# A helical minibinder against an actinomycete Rieske protein

The starting design is a 71-residue minibinder that rests two helices and a loop against its target, a Rieske (2Fe-2S) protein from Actinomycetota. All structures and outcomes described here come from computation, and none from measurement.

Target sequence: MTWHDAGAVSQLESEGRVVTRVAGREIGVVRGPDGELHGIRNRCPHHGGPLCFGTVRERLVGNPGRYEPSGRLVLHCPWHGWEFDLASGVCVDEPTMRAAVYAVRIEDGRVFVDA

Starting design: NEEKELMELTKDSYKDFQVKKEFKGKVSLKDVKENSKSLLKRFKRVTIDKKLIEKYLNIFIKLQLKEIKKQ

Computed backbone of the complex, before any changes:
């Protein structure tokens, strides 16, 4: 495994994400509302959309009018609205679609991804 | 509060529309339809109130059409 410098923590803090080319792939680091960092490929498996620029939200579960928080964060692709589990990269409504996920760490003001 | 949730989902969807426009250079009526279908699915997980759904879906459609006119 190889850790790659993916950008400044200051950018992650100000913008909520950093997206850069790492090891021949475009990879984003996204901070969830819980403060956790998530490394995910910036390529939606549906049609190649810029997945990491989508919105992060807690998925609601249950029936309309009686919904509850699921405790699961999803990343919403801005092109066609597919939702991907932020931790696993698995598409919630189509489990055969998966976005690649990567380990992330912060060191000395820089964000690193394991790719 | 269902209405507040629909407002937040609408805001998120509009951000996604702007990202789509930024990456593609232009957006079309096909994009408006696709984005609106996606938002409707999200609304249906929140509420069965048809009037509330129609209110925010119409707002979203108008916002998208305004962006197309600016192109």
């Amino acid at each position: 495994m190889t850790w790659h410098d993916a950008g400044a923590v200051s950018q992650l803090e100000s913008e909520g994400r950093v997206v850069t080319r790492v090891a021949g792939r475009e990879i984003g680091v996204v901070r969830g509302p819980d403060g956790e960092l998530h490394g995910i490929r910036n390529r939606c498996p549906h049609h190649g959309g810029p997945l990491c620029f989508g919105t992060v939200r807690e998925r609601l579960v249950g029936n309309p009018g009686r919904y509850e928080p699921s405790g699961r964060l999803v990343l919403h692709c801005p092109w066609h609205g597919w939702e991907f589990d932020l931790a696993s990269g698995v598409c919630v409504d189509e489990p055969t679609m998966r976005a690649a996920v990567y380990a992330v760490r912060i060191e000395d003001g820089r964000v690193f991804v394991d790719a | 509060n269902e209405e507040k949730e629909l407002m937040e989902l609408t805001k998120d969807s509009y951000k996604d529309f702007q990202v789509k426009k930024e990456f593609k250079g232009k957006v079309s009526l096909k994009d408006v339809k696709e984005n609106s279908k996606s938002l409707l699915k999200r609304f249906k997980r929140v509420t069965i109130d048809k009037k509330l759904i129609e209110k925010y879906l119409n707002i979203f459609i108008k916002l998208q059409l305004k962006e197309i006119k600016k192109q």

Helix 1 runs from the target's Leu60 and Arg57, past Thr55 and Pro78, to Trp79, Pro50 and Phe53. Helix 2 returns across the target's His80, His76, Glu83 and Tyr67, and the following loop meets target Pro64. Each step is compared with the incumbent, the best design so far. Residues belong to the binder unless attributed to the target.

## Along both helices

The first step, E2M/D16G/V46R, ranks far lower than the starting design, which remains the incumbent. Glu2 only grazes the target, but Asp16 hydrogen-bonds to target His76 and packs on Pro78, while Val46 lies against target Tyr67. The variant has no reliable pose. Glycine may weaken helix 1 and arginine may fit poorly in valine's place, but these effects cannot be separated.

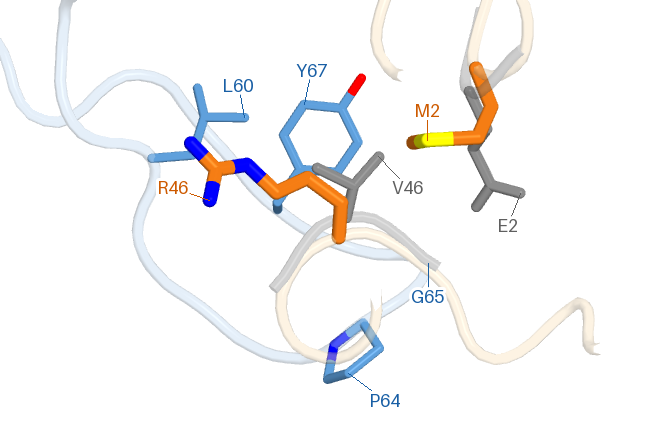
V46R and E2M, overlaid on the earlier pose near target Leu60, Pro64, Gly65 and Tyr67, with old side chains gray, new ones orange and target residues blue. In every panel, a dashed line is a polar contact in that particular model; some don't hold up in repeat predictions, and the text doesn't count them.

E5H/K20F/N35R is predicted to bind far better and becomes the incumbent. Whereas Asn35 hardly reaches the target, Arg35 hydrogen-bonds to the backbone of its Pro78 and Trp79 and packs on Trp79 and His80. Phe20 trades lysine's hydrogen bond for an aromatic surface against target Trp79. His5 stays on target Leu60 but gives up the salt bridge to Arg57, and Asp16 switches its hydrogen bond from target His76 to Thr55. A firmer grip on the target's Trp79 loop plausibly explains the gain, although no mutation is isolated.

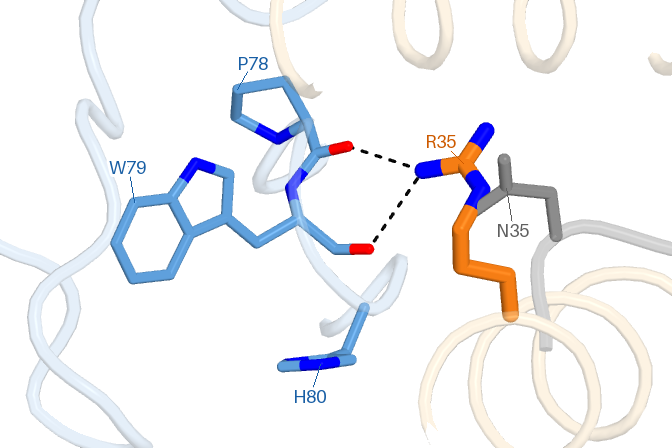
N35R beside target Pro78, Trp79 and His80.

## The target's charged patch and Trp79 loop

R42T is computed to be unfavorable and is discarded. Arg42 hydrogen-bonds to target His76 and packs on both His76 and Glu83, whereas threonine only brushes Glu83. Arg45 gains a salt bridge to target Asp93, evidently too little to compensate. The site appears to want a long, positive side chain.

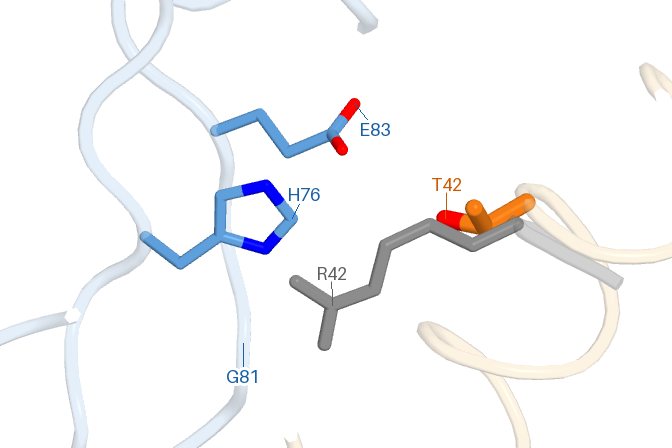
R42T near target His76, Gly81 and Glu83.

With E34D/R42E/I48L, the design ranks far lower, and the incumbent stands. Asp34 still packs on target His80, and Leu48 adds target Gly65 to its Pro64 contact. Glu42 forms a salt bridge with target Arg57 but brings negative charge close to Glu83. That repulsion is a likely contributor, consistent with a preference for arginine here.

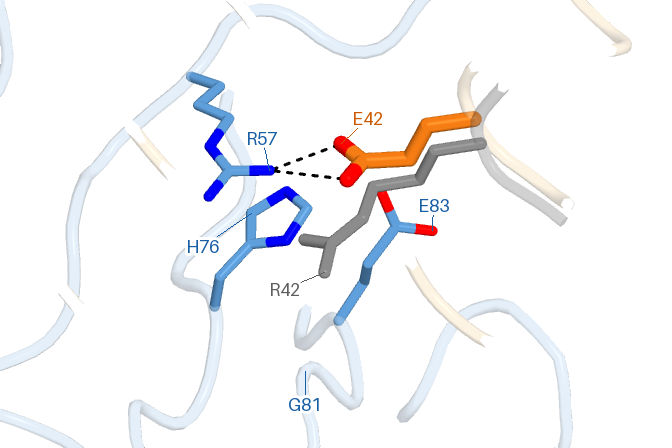
R42E among target Arg57, His76, Gly81 and Glu83.

E8F/F20W/R35K is predicted to destabilize the complex strongly and is dropped. Phe8, like glutamate, only grazes target Arg57. Lys35 keeps both backbone hydrogen bonds but no longer packs on target Trp79, while the bulkier Trp20 reaches target His80 and bonds to the Pro78 backbone. Asp12 and Asp16 lose contacts with target Thr55, suggesting that the new fit comes at the expense of the middle of helix 1.

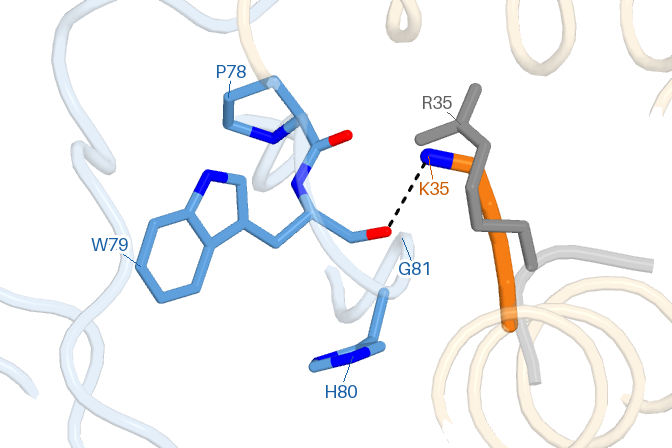
R35K beside target Pro78, Trp79, His80 and Gly81.

## The periphery and helix 1

T10V ranks higher and is carried forward. Neither side chain touches the target steadily, and Arg42 even loses its hydrogen bond to target His76, so the contacts do not explain the gain. A more hydrophobic residue may suit the binder's own packing.

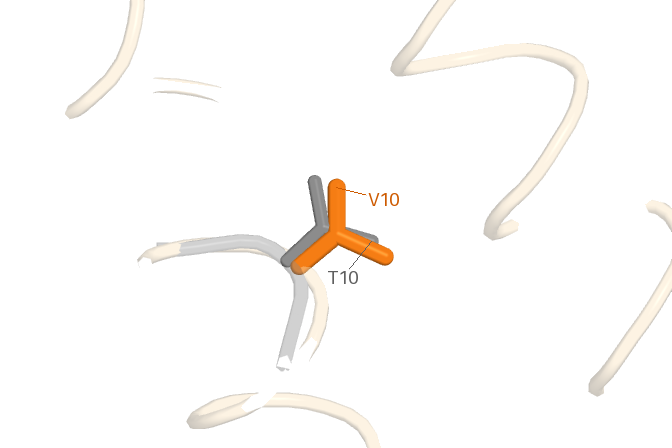
T10V, with no target residue close enough to draw.

T47S is predicted to be harmful, so threonine stays. Removing its methyl group costs only a marginal touch on target Pro64, which says little about the cause.

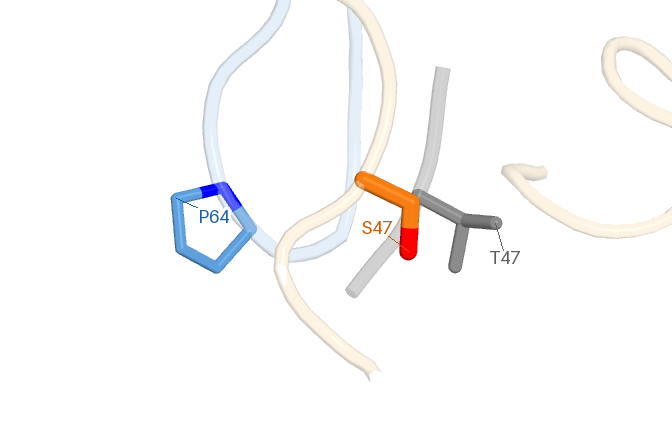
T47S near target Pro64.

E2K/F17W/F20Q is predicted to bind far worse and is not retained. Lys2 remains peripheral, and Trp17 loses phenylalanine's light contact with target Pro78. Gln20 still meets target Trp79, though a polar amide probably complements the indole less well than an aromatic ring does. Lys15 and Asp16 also lose contacts with target Thr55.

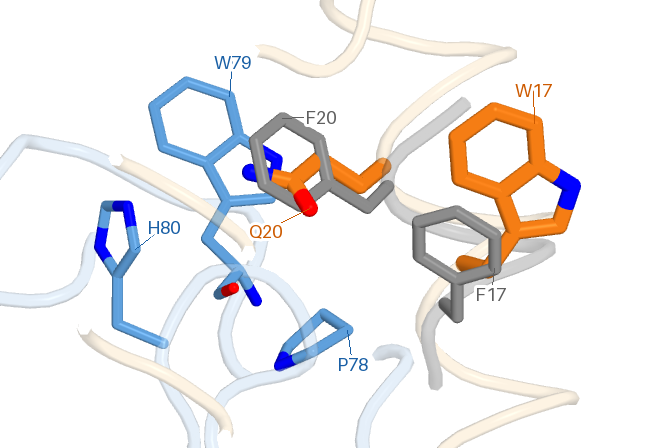
F20Q and F17W near target Pro78, Trp79 and His80.

## Around the target's Pro78 and His80

E34R/R35Q/S38G is computed to be highly unfavorable, leaving the incumbent in place. In the incumbent, Glu34 packs on target His80, Arg35 binds the adjacent backbone, and Ser38 hydrogen-bonds to the backbone of target His80 while lying against Gly81. With all three replaced, no dependable pose emerges, which suggests that this cluster anchors helix 2.

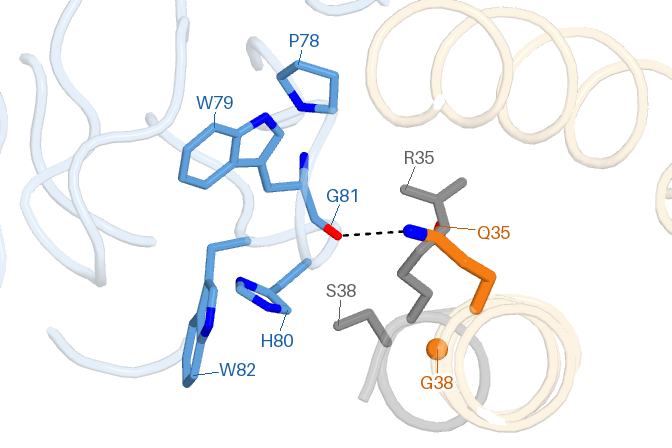
R35Q and S38G beside the target segment from Pro78 to Trp82.

H5V/R35W/S38L ranks far lower and is set aside. Its placement is also unresolved. Valine cannot reproduce the hydrogen bond that His5 now makes to target Tyr67, tryptophan lacks arginine's multiple donors, and leucine replaces a small hydroxyl with bulk next to the target backbone. Any of these could contribute.

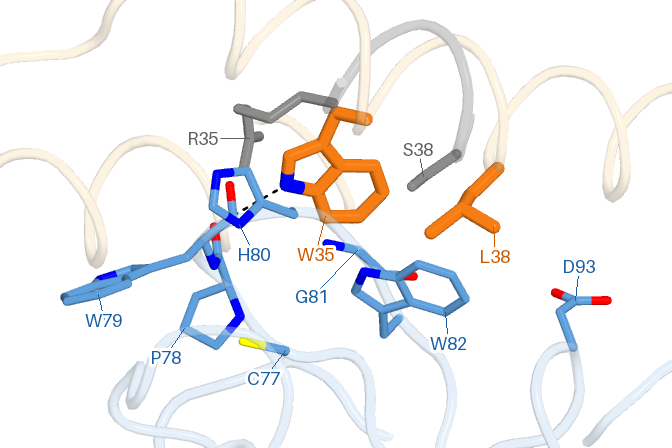
R35W and S38L near target Cys77 to Trp82 and Asp93.

F17W/V19I/V46N is predicted to be very harmful and is rejected. Ile19 adds target Phe53 to valine's Pro78 contact, but Trp17 makes no steady contact, and polar Asn46 only skims target Tyr67, where valine packs. Lys15 and Asp16 again lose contacts with target Thr55, so extra bulk may be displacing helix 1.

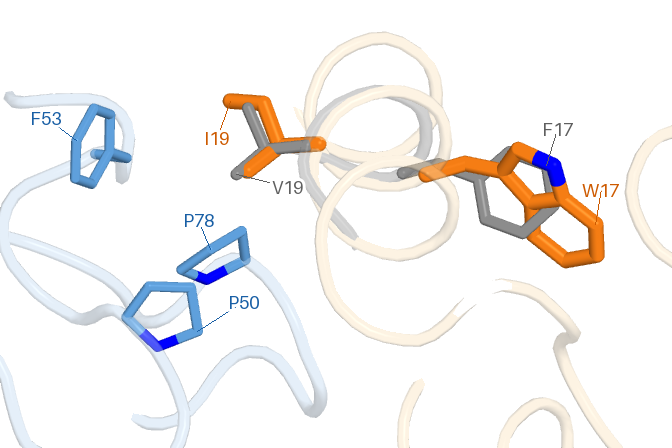
V19I and F17W near target Pro50, Phe53 and Pro78.

## The target's Leu60 to Tyr67 loop

L9F/T47S/I48S is predicted to stabilize the complex and becomes the incumbent. Phe9 just reaches target Leu60, where leucine has no steady contact. Ser47 grazes target Pro64 and Ser48 packs on it, much as their predecessors do, so the contacts explain little. Since T47S alone ranks lower, the benefit presumably comes from the other mutations or from the combination.

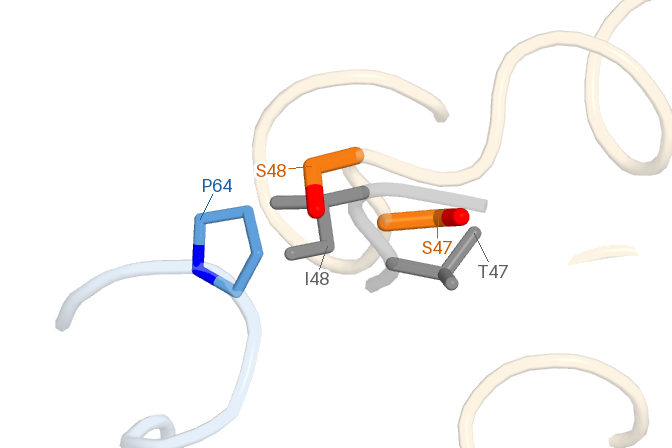
I48S and T47S beside target Pro64.

E2K/E34D/K44R is predicted to bind far worse and is discarded. The backbone hydrogen bond that Glu2 now makes to target Tyr67 disappears, as do Glu8's salt bridge to target Arg57 and Phe20's packing on target Pro78. Asp34 and Arg44 preserve their predecessors' contacts. Both E2K and E34D appear in earlier low-ranking variants, but neither is tested alone.

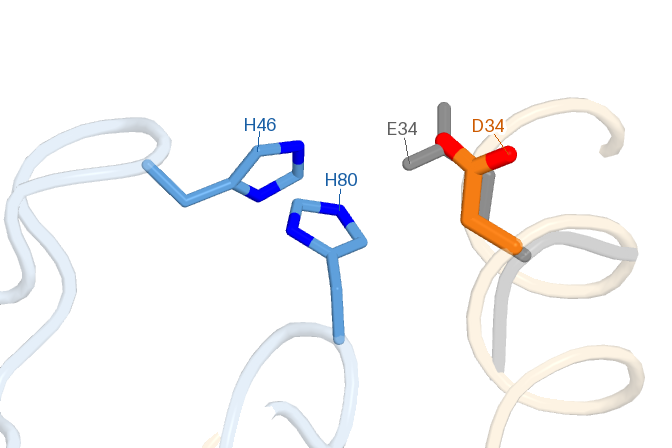
E34D near target His46 and His80.

## Helix 1 along the target's Thr55 and Arg57

E8R/D16L/K44Y is computed to be strongly unfavorable and is not kept. Arg8 turns a salt bridge with target Arg57 into a meeting of like charges. Leu16 packs more widely, reaching target Gly54 and His76, but cannot form aspartate's hydrogen bonds to target Thr55. Tyr44 remains marginal. Added packing apparently fails to replace the polar pairing.

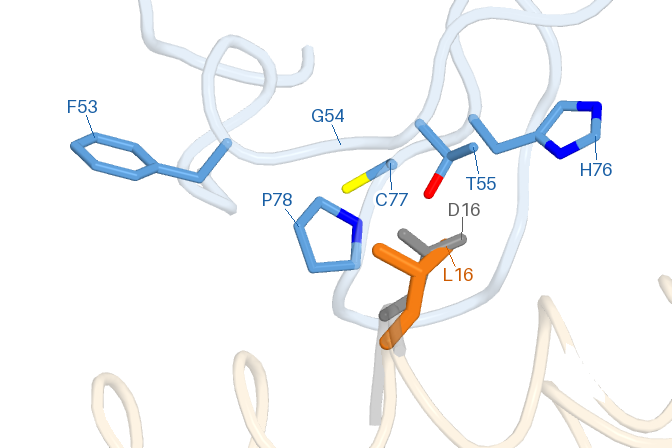
L16 in place of aspartate (D16L) among target Phe53, Gly54, Thr55, His76, Cys77 and Pro78.

F9G ranks far lower, so phenylalanine stays. The direct loss is just a light touch on target Leu60, yet His5 also releases target Tyr67 and Lys15 leaves target Thr55. Position 9 probably supports helix 1, which flexible glycine would do poorly.

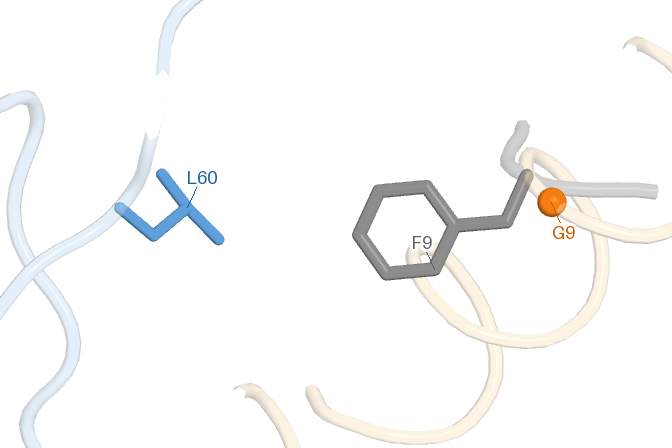
F9G near target Leu60.

D12Q/V19L/K24M is predicted to destabilize the complex markedly and is dropped. Gln12 gains a hydrogen bond to target Thr55 but forfeits the salt bridge to Arg57; Glu8's bridge and Asp16's bond to the Thr55 backbone vanish too. Leu19 adds target Phe53, and Met24 packs on target Trp79 as lysine does. The lost charge pairing is a plausible cause.

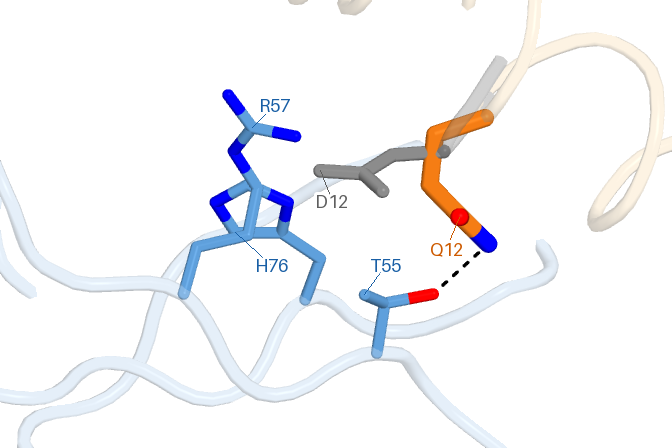
D12Q beside target Thr55, Arg57 and His76.

## What the target wants

The best design carries E5H/L9F/T10V/K20F/N35R/T47S/I48S. It ranks far higher than the starting design, and its interface is predicted with confidence.

Final design: NEEKHLMEFVKDSYKDFQVFKEFKGKVSLKDVKERSKSLLKRFKRVSSDKKLIEKYLNIFIKLQLKEIKKQ

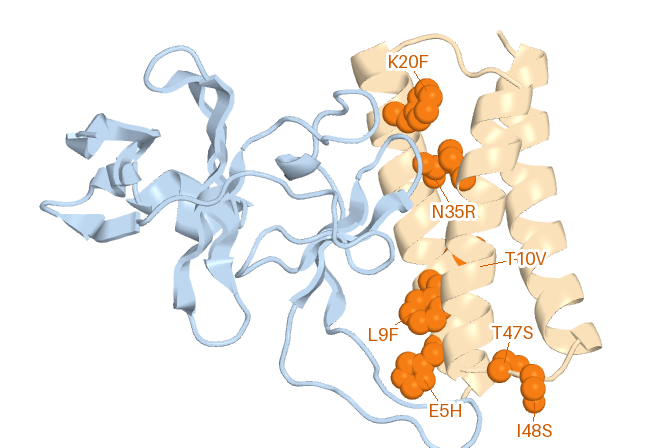
The final complex, with the target pale blue, the binder pale orange and side chains that differ from the start as orange spheres.

The predictions favor a binder that clasps the target's Pro78 to Gly81 segment with aromatic Phe20, the long hydrogen-bond donor Arg35 and small, polar Ser38, supported by Glu34 and Asp31 at target His80. They also favor complementary charge: acidic residues at 8 and 12 facing target Arg57, and arginines at 42 and 45 facing target Glu83 and Asp93. Asp16 supplies hydrogen bonds to target Thr55, His5 and Val46 cover target Tyr67, and Val19 and Phe23 provide nonpolar packing on target Pro78, Pro50 and Phe53. At the margins, a large hydrophobic residue at 9 and valine at 10 are preferred.

The predictions most directly disfavor glycine at 9 and threonine at 42. Combined mutations also argue against reversing charge at 8 or 42, neutralizing 12 or 16, replacing Arg35 or Ser38, and enlarging 17 or 19. Extra contacts repeatedly accompany a lower rank when the hold on target Thr55 weakens.